# Side-chain changes in a minibinder for an N-acetyltransferase domain-containing protein

The target is an N-acetyltransferase domain-containing protein.

Target sequence: MNAPERVFRRARAADLPAIVAMLADDDLGAGREDASVPLNPRYVAAFEAIEQDSNQFLAVVEQDSQLVGCLQLSFIPGLSRLGLWRGQIESVRIASAFRGAGLGRAMFEWAIEQCRSQGCGLVQLTTDRARPDARRFYESLGFKASHDGMKLSL

Starting minibinder sequence: QNKYAGLNGGEQVEVMKRIRKRTAEALVKYSAILERGAPDPERFQRQKRILEEVLAVQMEAELAAVLQ

In silico complex, binder last:
């Protein structure tokens, strides 16, 4: 048997419990998510909105028929810069048992290619300041920390 | 790390009844929440379909864990 194969695909409704569990299984995410059973209906409403938006791609990664990662892509139309479209990568998670095996790089490389295939002229992300090692990783993929991200809670 | 480990057959039956009842109650309660929040009936129906699928998956996983 050679190395296990990874399958990237669009999330289905049945994946939601596993996706939410991955979102909650993060030091910064534990207080922001509800991993209880039955699934909180707010996630159901959000998933429906994502399914109906052709500019949204909630993705999962399977390895040996197990969900091992997820991420969300936004394809953002733009008028400025001669109609430049931007891809945005968010909510990247890797199941704890599969961290540290190169899956993170594979996920970002796949995401960048999805954005390219969609016609995006750049790819953007934000990284939490509490995760400084992530910055070196993104720079190795070609990202540049050229701007500040500003957030206002409503 | 099965939270249902060690149950005898009678206990398993009772737990399975509670899981099914909780799931049925969640469907009713959460459908009402989704209907109130949905911008139109077509979106509500899509949300309800998703809810039904998720509840079924979670219920079947719990029932399977009871029987291990």
């Amino acid at each position: 048997m050679n190395a296990p194969e990874r399958v990237f695909r669009r999330a289905r409704a049945a994946d939601l419990p596993a996706i939410v569990a991955m979102l909650a299984d993060d030091d910064l995410g534990a207080g922001r998510e509800d991993a209880s059973v039955p699934l909180n209906p707010r996630y159901v409403a959000a998933f429906e909105a994502i399914e109906q938006d052709s500019n949204q791609f909630l993705a999962v990664v399977e390895q040996d028929s197990q969900l091992v990662g997820c991420l969300q892509l936004s394809f953002i139309p733009g008028l400025s810069r001669l109609g430049l479209w931007r891809g945005q990568i968010e909510s990247v998670r890797i199941a704890s048992a599969f961290r540290g095996a190169g899956l993170g790089r594979a996920m970002f490389e796949w995401a960048i290619e999805q954005c390219r295939s969609q016609g995006c002229g750049l790819v953007q992300l934000t990284t939490d300041r509490a995760r400084p090692d992530a910055r070196r990783f993104y720079e190795s993929l070609g990202f540049k920390a050229s701007h500040d991200g500003m957030k206002l809670s409503l | 790390q099965n939270k249902y480990a060690g149950l005898n057959g009678g206990e398993q039956v009772e737990v399975m009844k509670r899981i099914r009842k909780r799931t049925a109650e969640a469907l009713v309660k959460y459908s009402a929440i989704l209907e109130r929040g949905a911008p139109d009936p077509e979106r509500f129906q899509r949300q309800k379909r998703i809810l039904e699928e998720v509840l079924a998956v979670q219920m079947e996983a719990e029932l399977a864990a009871v029987l291990q």

All structures and binding effects described here come from computation, and none is measured.

## Design 1: L55M

Leu55, on the binder's second helix, rests against Pro38 in a target loop. In this model, L55M appears to leave the binder far worse at binding than the parent sequence, meaning the best design so far. The variant has no reliable docked position. Methionine is also hydrophobic, so the proline ring may need leucine's more compact, branched shape.

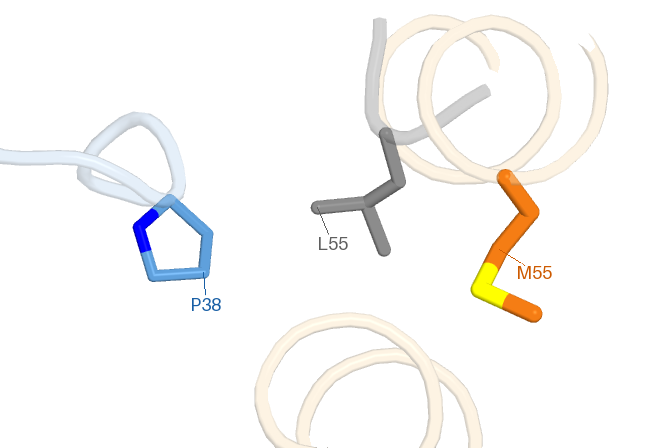
L55M laid onto the parent's pose near target Pro38, with the old side chain gray, the new one orange and target residues blue. In every panel, a dashed line is a polar contact in that particular model; a bond that most other predictions lack is treated as absent in the text.

## Design 2: Q47E

The binder's Gln47, also on the second helix, lies against Ala45 and Glu48 of a target helix. With Q47E, predicted binding falls sharply, and the model cannot place the binder with confidence. Glutamate keeps glutamine's shape but brings a negative charge, which target Glu48 probably repels.

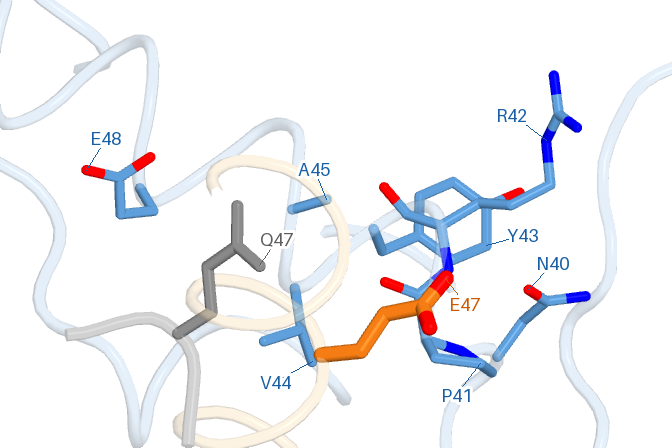
Q47E laid onto the parent's pose, with target residues including Val44, Ala45 and Glu48.

## Design 3: Q47Y

Q47Y puts an aromatic ring in place of the same glutamine beside target Ala45 and Glu48. Carrying it, the binder is predicted to bind far worse than the parent sequence.

Tyr47 still reaches both residues, but the binder's Leu34 loses target Pro41 and Ala45, and its Leu51 loses target Val44. The ring may wedge the surfaces apart. Together, the glutamate and tyrosine results suggest a site suited to a neutral side chain of modest size.

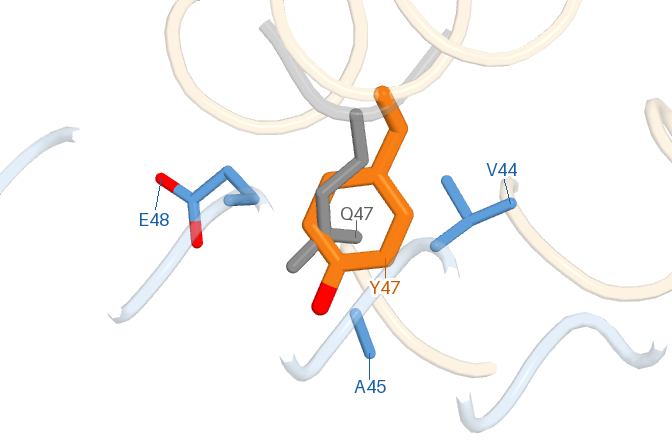
Q47Y with target Val44, Ala45 and Glu48.

## Design 4: Q58W

Farther along the second helix, the binder's Gln58 touches target Pro17 and hydrogen-bonds to the backbone of target Leu39. For the Q58W variant, we would expect much weaker binding than the parent's. No dependable complex emerges. Tryptophan's rigid rings probably cannot reproduce the slender amide's approach to the backbone.

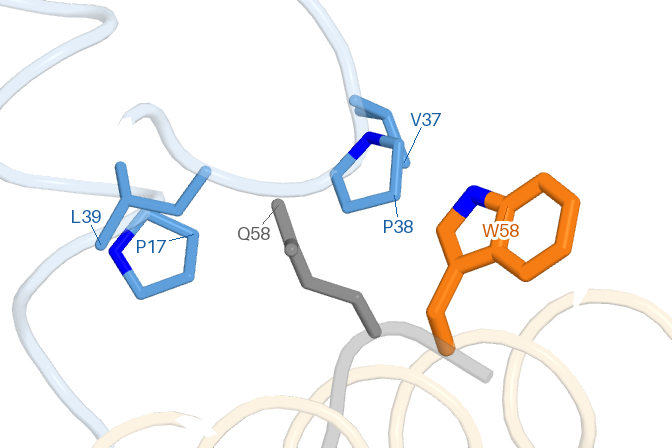
Q58W laid onto the parent's pose, with target Pro17, Val37, Pro38 and Leu39.

## Design 5: R46M

Arg46, on the binder's second helix, lies along target Glu48 and Gln52 and forms a salt bridge with Glu48. Set against the parent sequence, R46M underperforms by a wide margin in predicted binding, and its placement on the target is uncertain. Methionine keeps a long side chain but has no charge, so the missing salt bridge is a plausible cause.

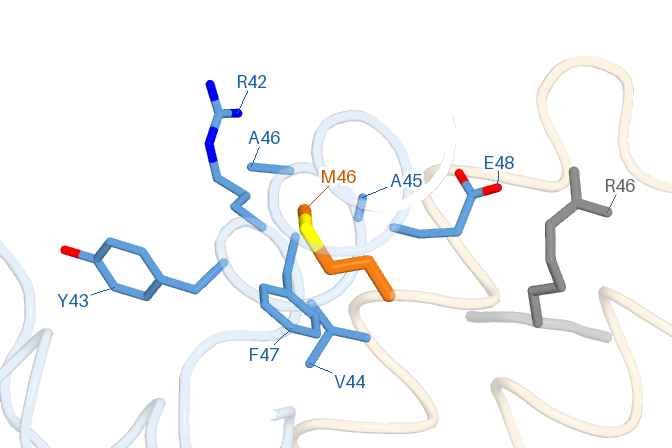
R46M laid onto the parent's pose, with target Arg42 through Glu48.

## Design 6: E53Q

The binder's Glu53, on the second helix, touches target Ala13. In the model, E53Q appears to leave the binder worse at binding the target. Gln53 keeps the contact with Ala13, so the contacts do not explain the decline. The negative charge may help at longer range or within the binder itself.

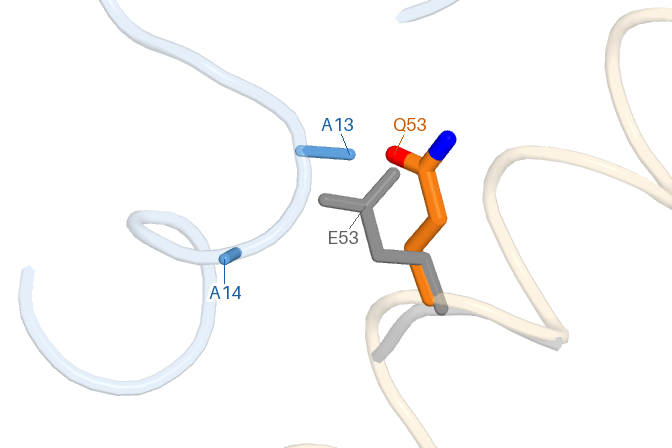
E53Q with target Ala13 and Ala14.

## Design 7: R43Q

Arg43, a helical turn from Arg46 in the binder, also lies against target Glu48 and forms a salt bridge with it. With R43Q, predicted binding goes up, and this variant becomes the parent sequence.

Gln43 stays against Glu48, with a hydrogen bond in place of the salt bridge. Since Arg46 already supplies a countercharge, a neutral donor may serve the carboxylate better than another crowded arginine.

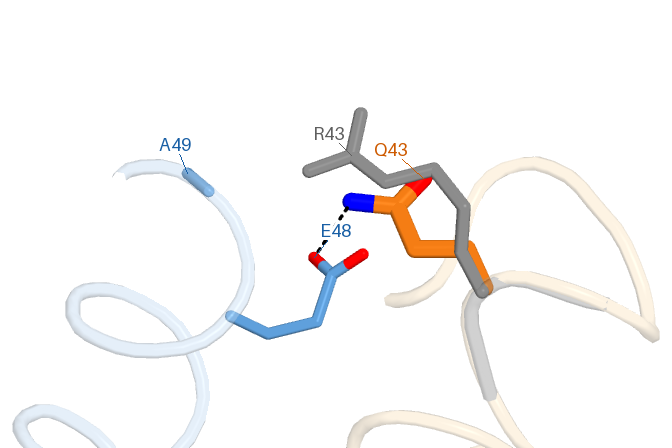
R43Q with target Glu48 and Ala49.

## Design 8: R22Q

On the binder's first helix, Arg22 lies against target Pro38. Carrying R22Q, the binder is expected to bind far worse than the parent, and the model finds no convincing arrangement for the pair. Arginine's long stem may cover the proline in a way that glutamine cannot, although the lost charge could also matter.

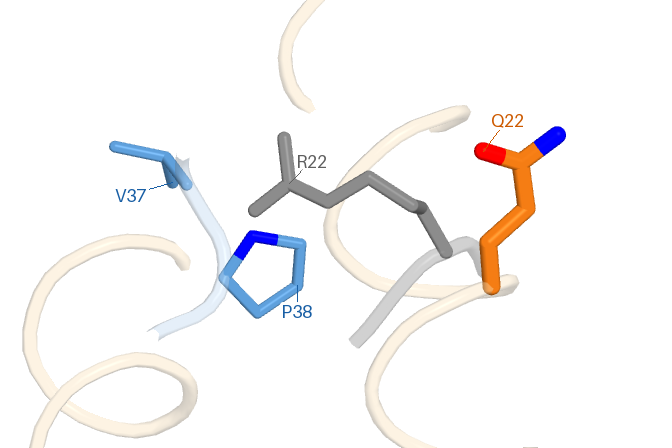
R22Q laid onto the parent's pose, with target Val37 and Pro38.

## Design 9: V54K

Val54, on the binder's second helix, nestles among target Ala13, Leu16, Pro17 and Leu39. For V54K, we would expect binding to be much weaker than the parent's. No trustworthy binding geometry is found. Lysine probably pays twice in this nonpolar hollow, being both too long and costly to strip of water.

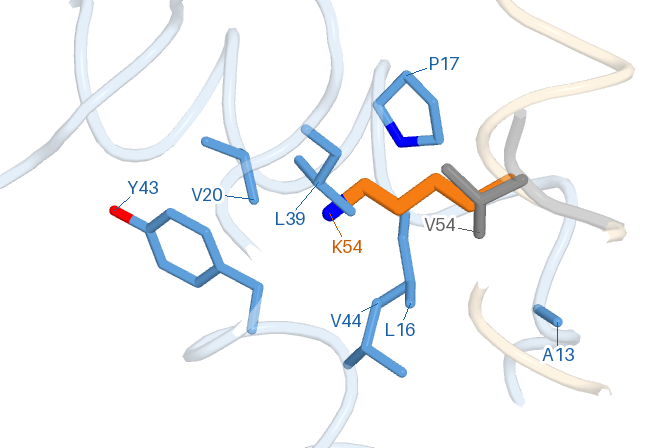
V54K laid onto the parent's pose, with target residues including Ala13, Leu16, Pro17 and Leu39.

## Design 10: A26L

The binder's Ala26, on the first helix, meets target Pro38. Compared with the parent sequence, A26L is predicted to underperform.

Leu26 still touches Pro38, but the binder's Leu55 no longer does, and its Gln58 loses a contact that the parent makes with target Val37. The extra bulk seems to hold the target loop away from the second helix.

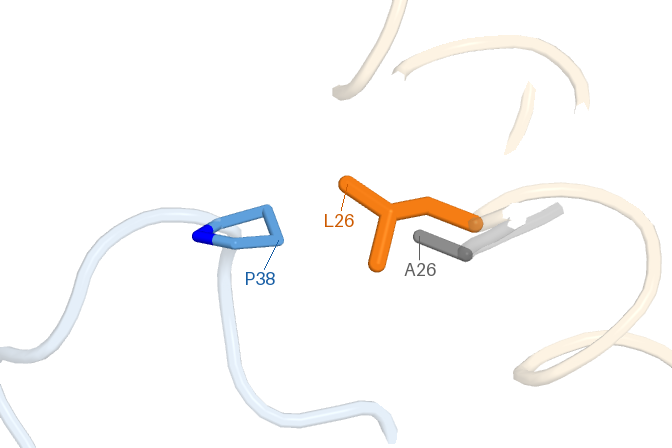
A26L with target Pro38.

## Design 11: L34F and I50L

Leu34, on the binder's first helix, covers target Pro41, Val44 and Ala45, while Ile50, on the second, meets target Ala13, Val44, Phe47 and Glu48. In this model, L34F and I50L together appear to leave the binder far worse at binding.

Phe34 only grazes Ala45, and Leu50 keeps its other partners but loses Val44. The binder's Tyr30 and Leu55 also part from target Pro38. The nonpolar surfaces seem to fit less closely, though neither change can be blamed alone.

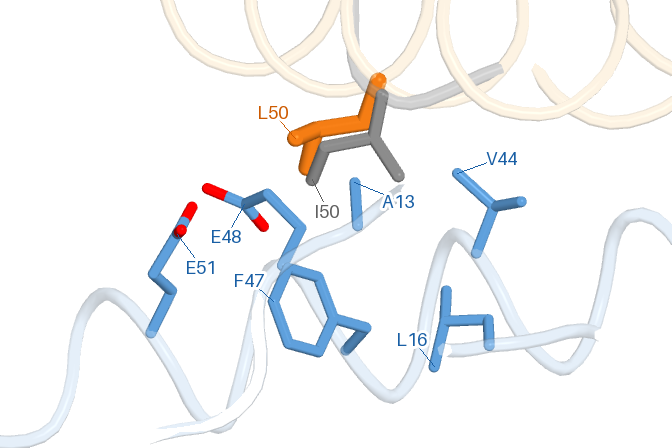
I50L with target Ala13, Leu16, Val44, Phe47, Glu48 and Glu51.

## Design 12: E35K

Glu35, on the binder's first helix, has no persistent contact with the target. When E35K reverses its charge, predicted binding rises, and the change joins R43Q in the parent sequence.

Lys35 makes no lasting contact either, but the binder's Gln47 gains a hydrogen bond to target Glu48. Any benefit is presumably indirect, perhaps from a more positive binder facing an acidic patch.

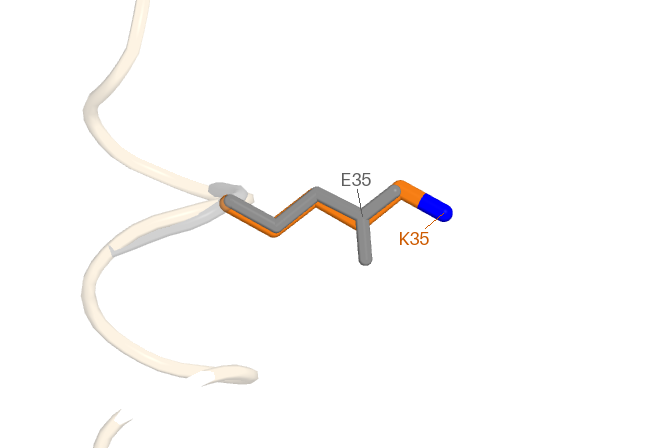
E35K, with no target residue close enough to be drawn.

## Design 13: I33E and P39K

The binder's Ile33, on the first helix, touches target Pro41, while its Pro39 sits in a loop without steady target contact. Carrying I33E and P39K, the binder is predicted to bind better than the parent, and both changes are kept.

Glu33 merely brushes Pro41, Lys39 has no lasting target partner, and the binder's Gln47 loses its hydrogen bond to target Glu48. These contacts do not account for the gain, and neither change can take the credit alone.

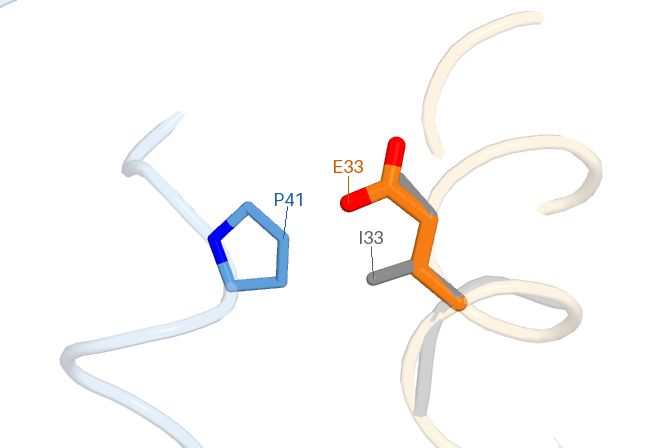
I33E with target Pro41.

## Design 14: Q58V

In the current parent, the binder's Gln58 lies against target Pro17, Val37, Pro38 and Leu39 and retains its hydrogen bond to the Leu39 backbone. For Q58V, we would expect far weaker binding.

Val58 makes only glancing contact with Val37 and Pro38, and the binder's Leu34 loses target Ala45. Both a larger and a smaller replacement fare badly here, which points to glutamine's combination of reach and hydrogen bonding.

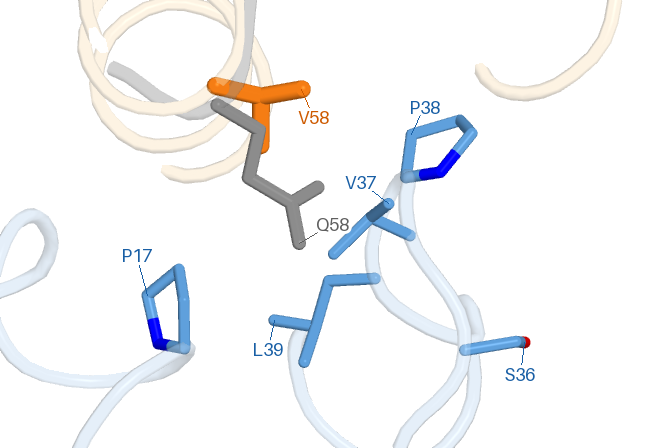
Q58V with target Pro17 and Ser36 through Leu39.

## Design 15: L51D

Leu51, on the binder's second helix, rests on target Val44. Set against the parent sequence, L51D underperforms in predicted binding.

Asp51 still touches Val44, and the binder's Gln47 regains its hydrogen bond to target Glu48, so that bond does not ensure an improvement. The shorter, charged aspartate probably covers the valine less well than leucine does.

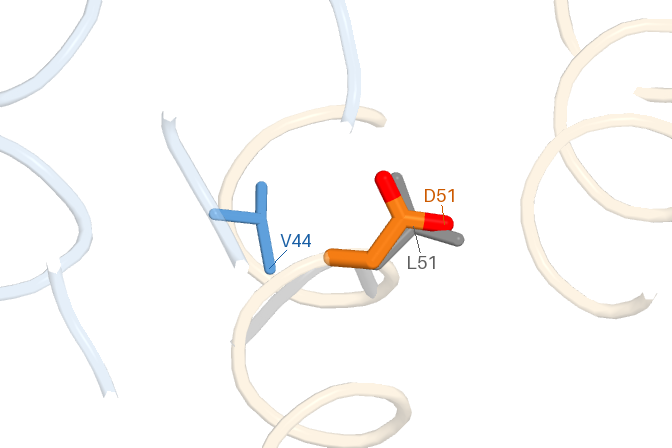
L51D with target Val44.

## Design 16: Y30F

Tyr30, on the binder's first helix, spans target Pro38 and Pro41. In the model, Y30F appears to leave the binder about as good at binding as before, and the parent sequence is retained. Phe30 touches both prolines, suggesting that the ring does the work and the hydroxyl adds little.

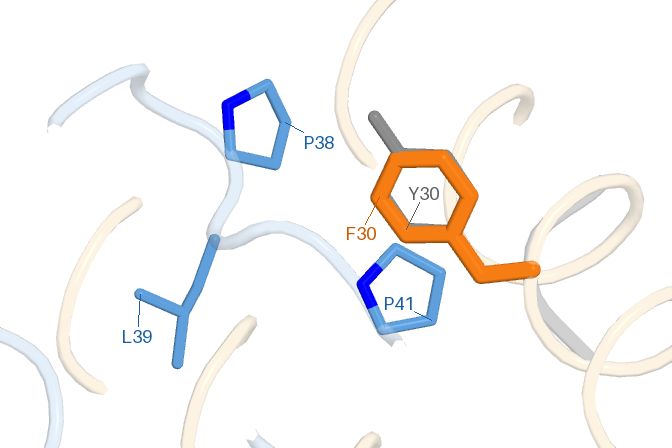
Y30F with target Pro38, Leu39 and Pro41.

## Design 17: L51V

L51V replaces the binder's leucine over target Val44 with a smaller hydrophobic residue. Predicted binding drops steeply.

Val51 keeps the Val44 contact, but the interface shifts. The binder's Tyr30 gains a hydrogen bond to the backbone of target Leu39, its Gln47 reaches target Val44, and its Arg49 forms a salt bridge with target Glu51. Meanwhile, the binder's Arg22 and Ala26 lose target Pro38, and its Leu34 loses target Pro41.

Valine fares worse than aspartate, so hydrophobicity alone is not enough. Both lack leucine's reach, and valine's branching next to the backbone may also disturb the helix.

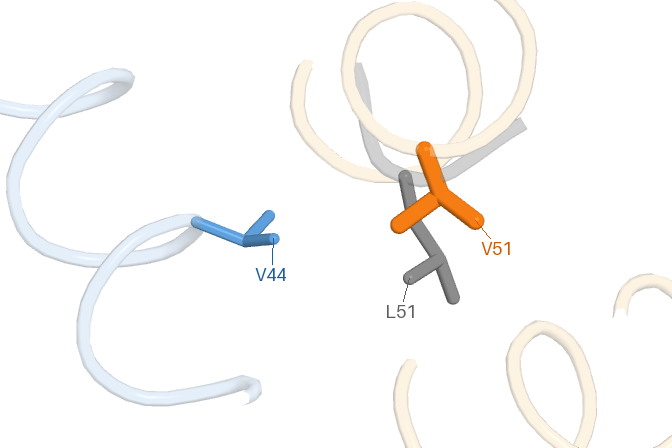
L51V with target Val44.

## Design 18: E33D

The binder's Glu33 only skims target Pro41. Carrying E33D, the binder is predicted to bind much like the parent sequence, which is retained. Asp33 skims Pro41 too, and the binder's Glu53 gains a contact with target Ala14. Side-chain length seems to matter little for an acidic residue at this edge.

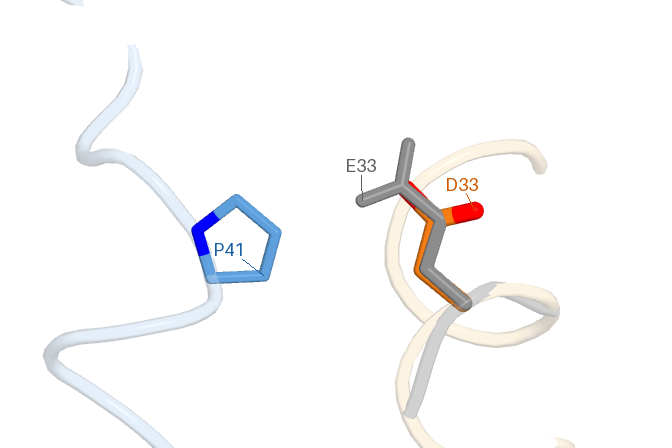
E33D with target Pro41.

## The resulting binder

The best sequence is that of Design 13, which carries I33E, E35K, P39K and R43Q. It is predicted to bind far better than the starting binder, with a confidently modelled interface.

Final sequence: QNKYAGLNGGEQVEVMKRIRKRTAEALVKYSAELKRGAKDPEQFQRQKRILEEVLAVQMEAELAAVLQ

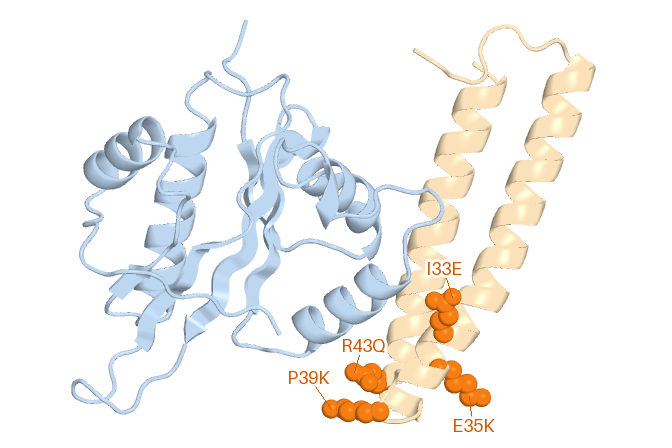
The final complex, with the target pale blue, the binder pale orange and the side chains that differ from the start shown as orange spheres.

## What this target wants from a binder

The predictions favor closely fitted nonpolar contacts in the middle of the interface. The binder's Val54 fills the hollow formed by target Ala13, Leu16, Pro17 and Leu39, while its Leu34, Ile50 and Leu51 surround target Val44. Target Pro38 appears best served by the binder's long Arg22, small Ala26, branched Leu55 and an aromatic ring at position 30, either tyrosine or phenylalanine.

Among polar groups, the predictions favor the binder's Gln58 for reaching the backbone of target Leu39. Around target Glu48, they favor a charged arginine at binder position 46 and neutral glutamines at 43 and 47. Glutamate is preferred to glutamine at binder position 53. The outlying binder positions 33, 35 and 39 accept charged residues, and most of the retained changes lie there.

The changes to avoid, on these predictions, are added bulk at binder positions 26, 47 and 58, shorter side chains at 22, 51 and 58, loss of charge at 46, an acid at 47 and lysine at 54. Even exchanges among hydrophobic residues can be costly, as L55M, L51V and the pairing of L34F with I50L suggest.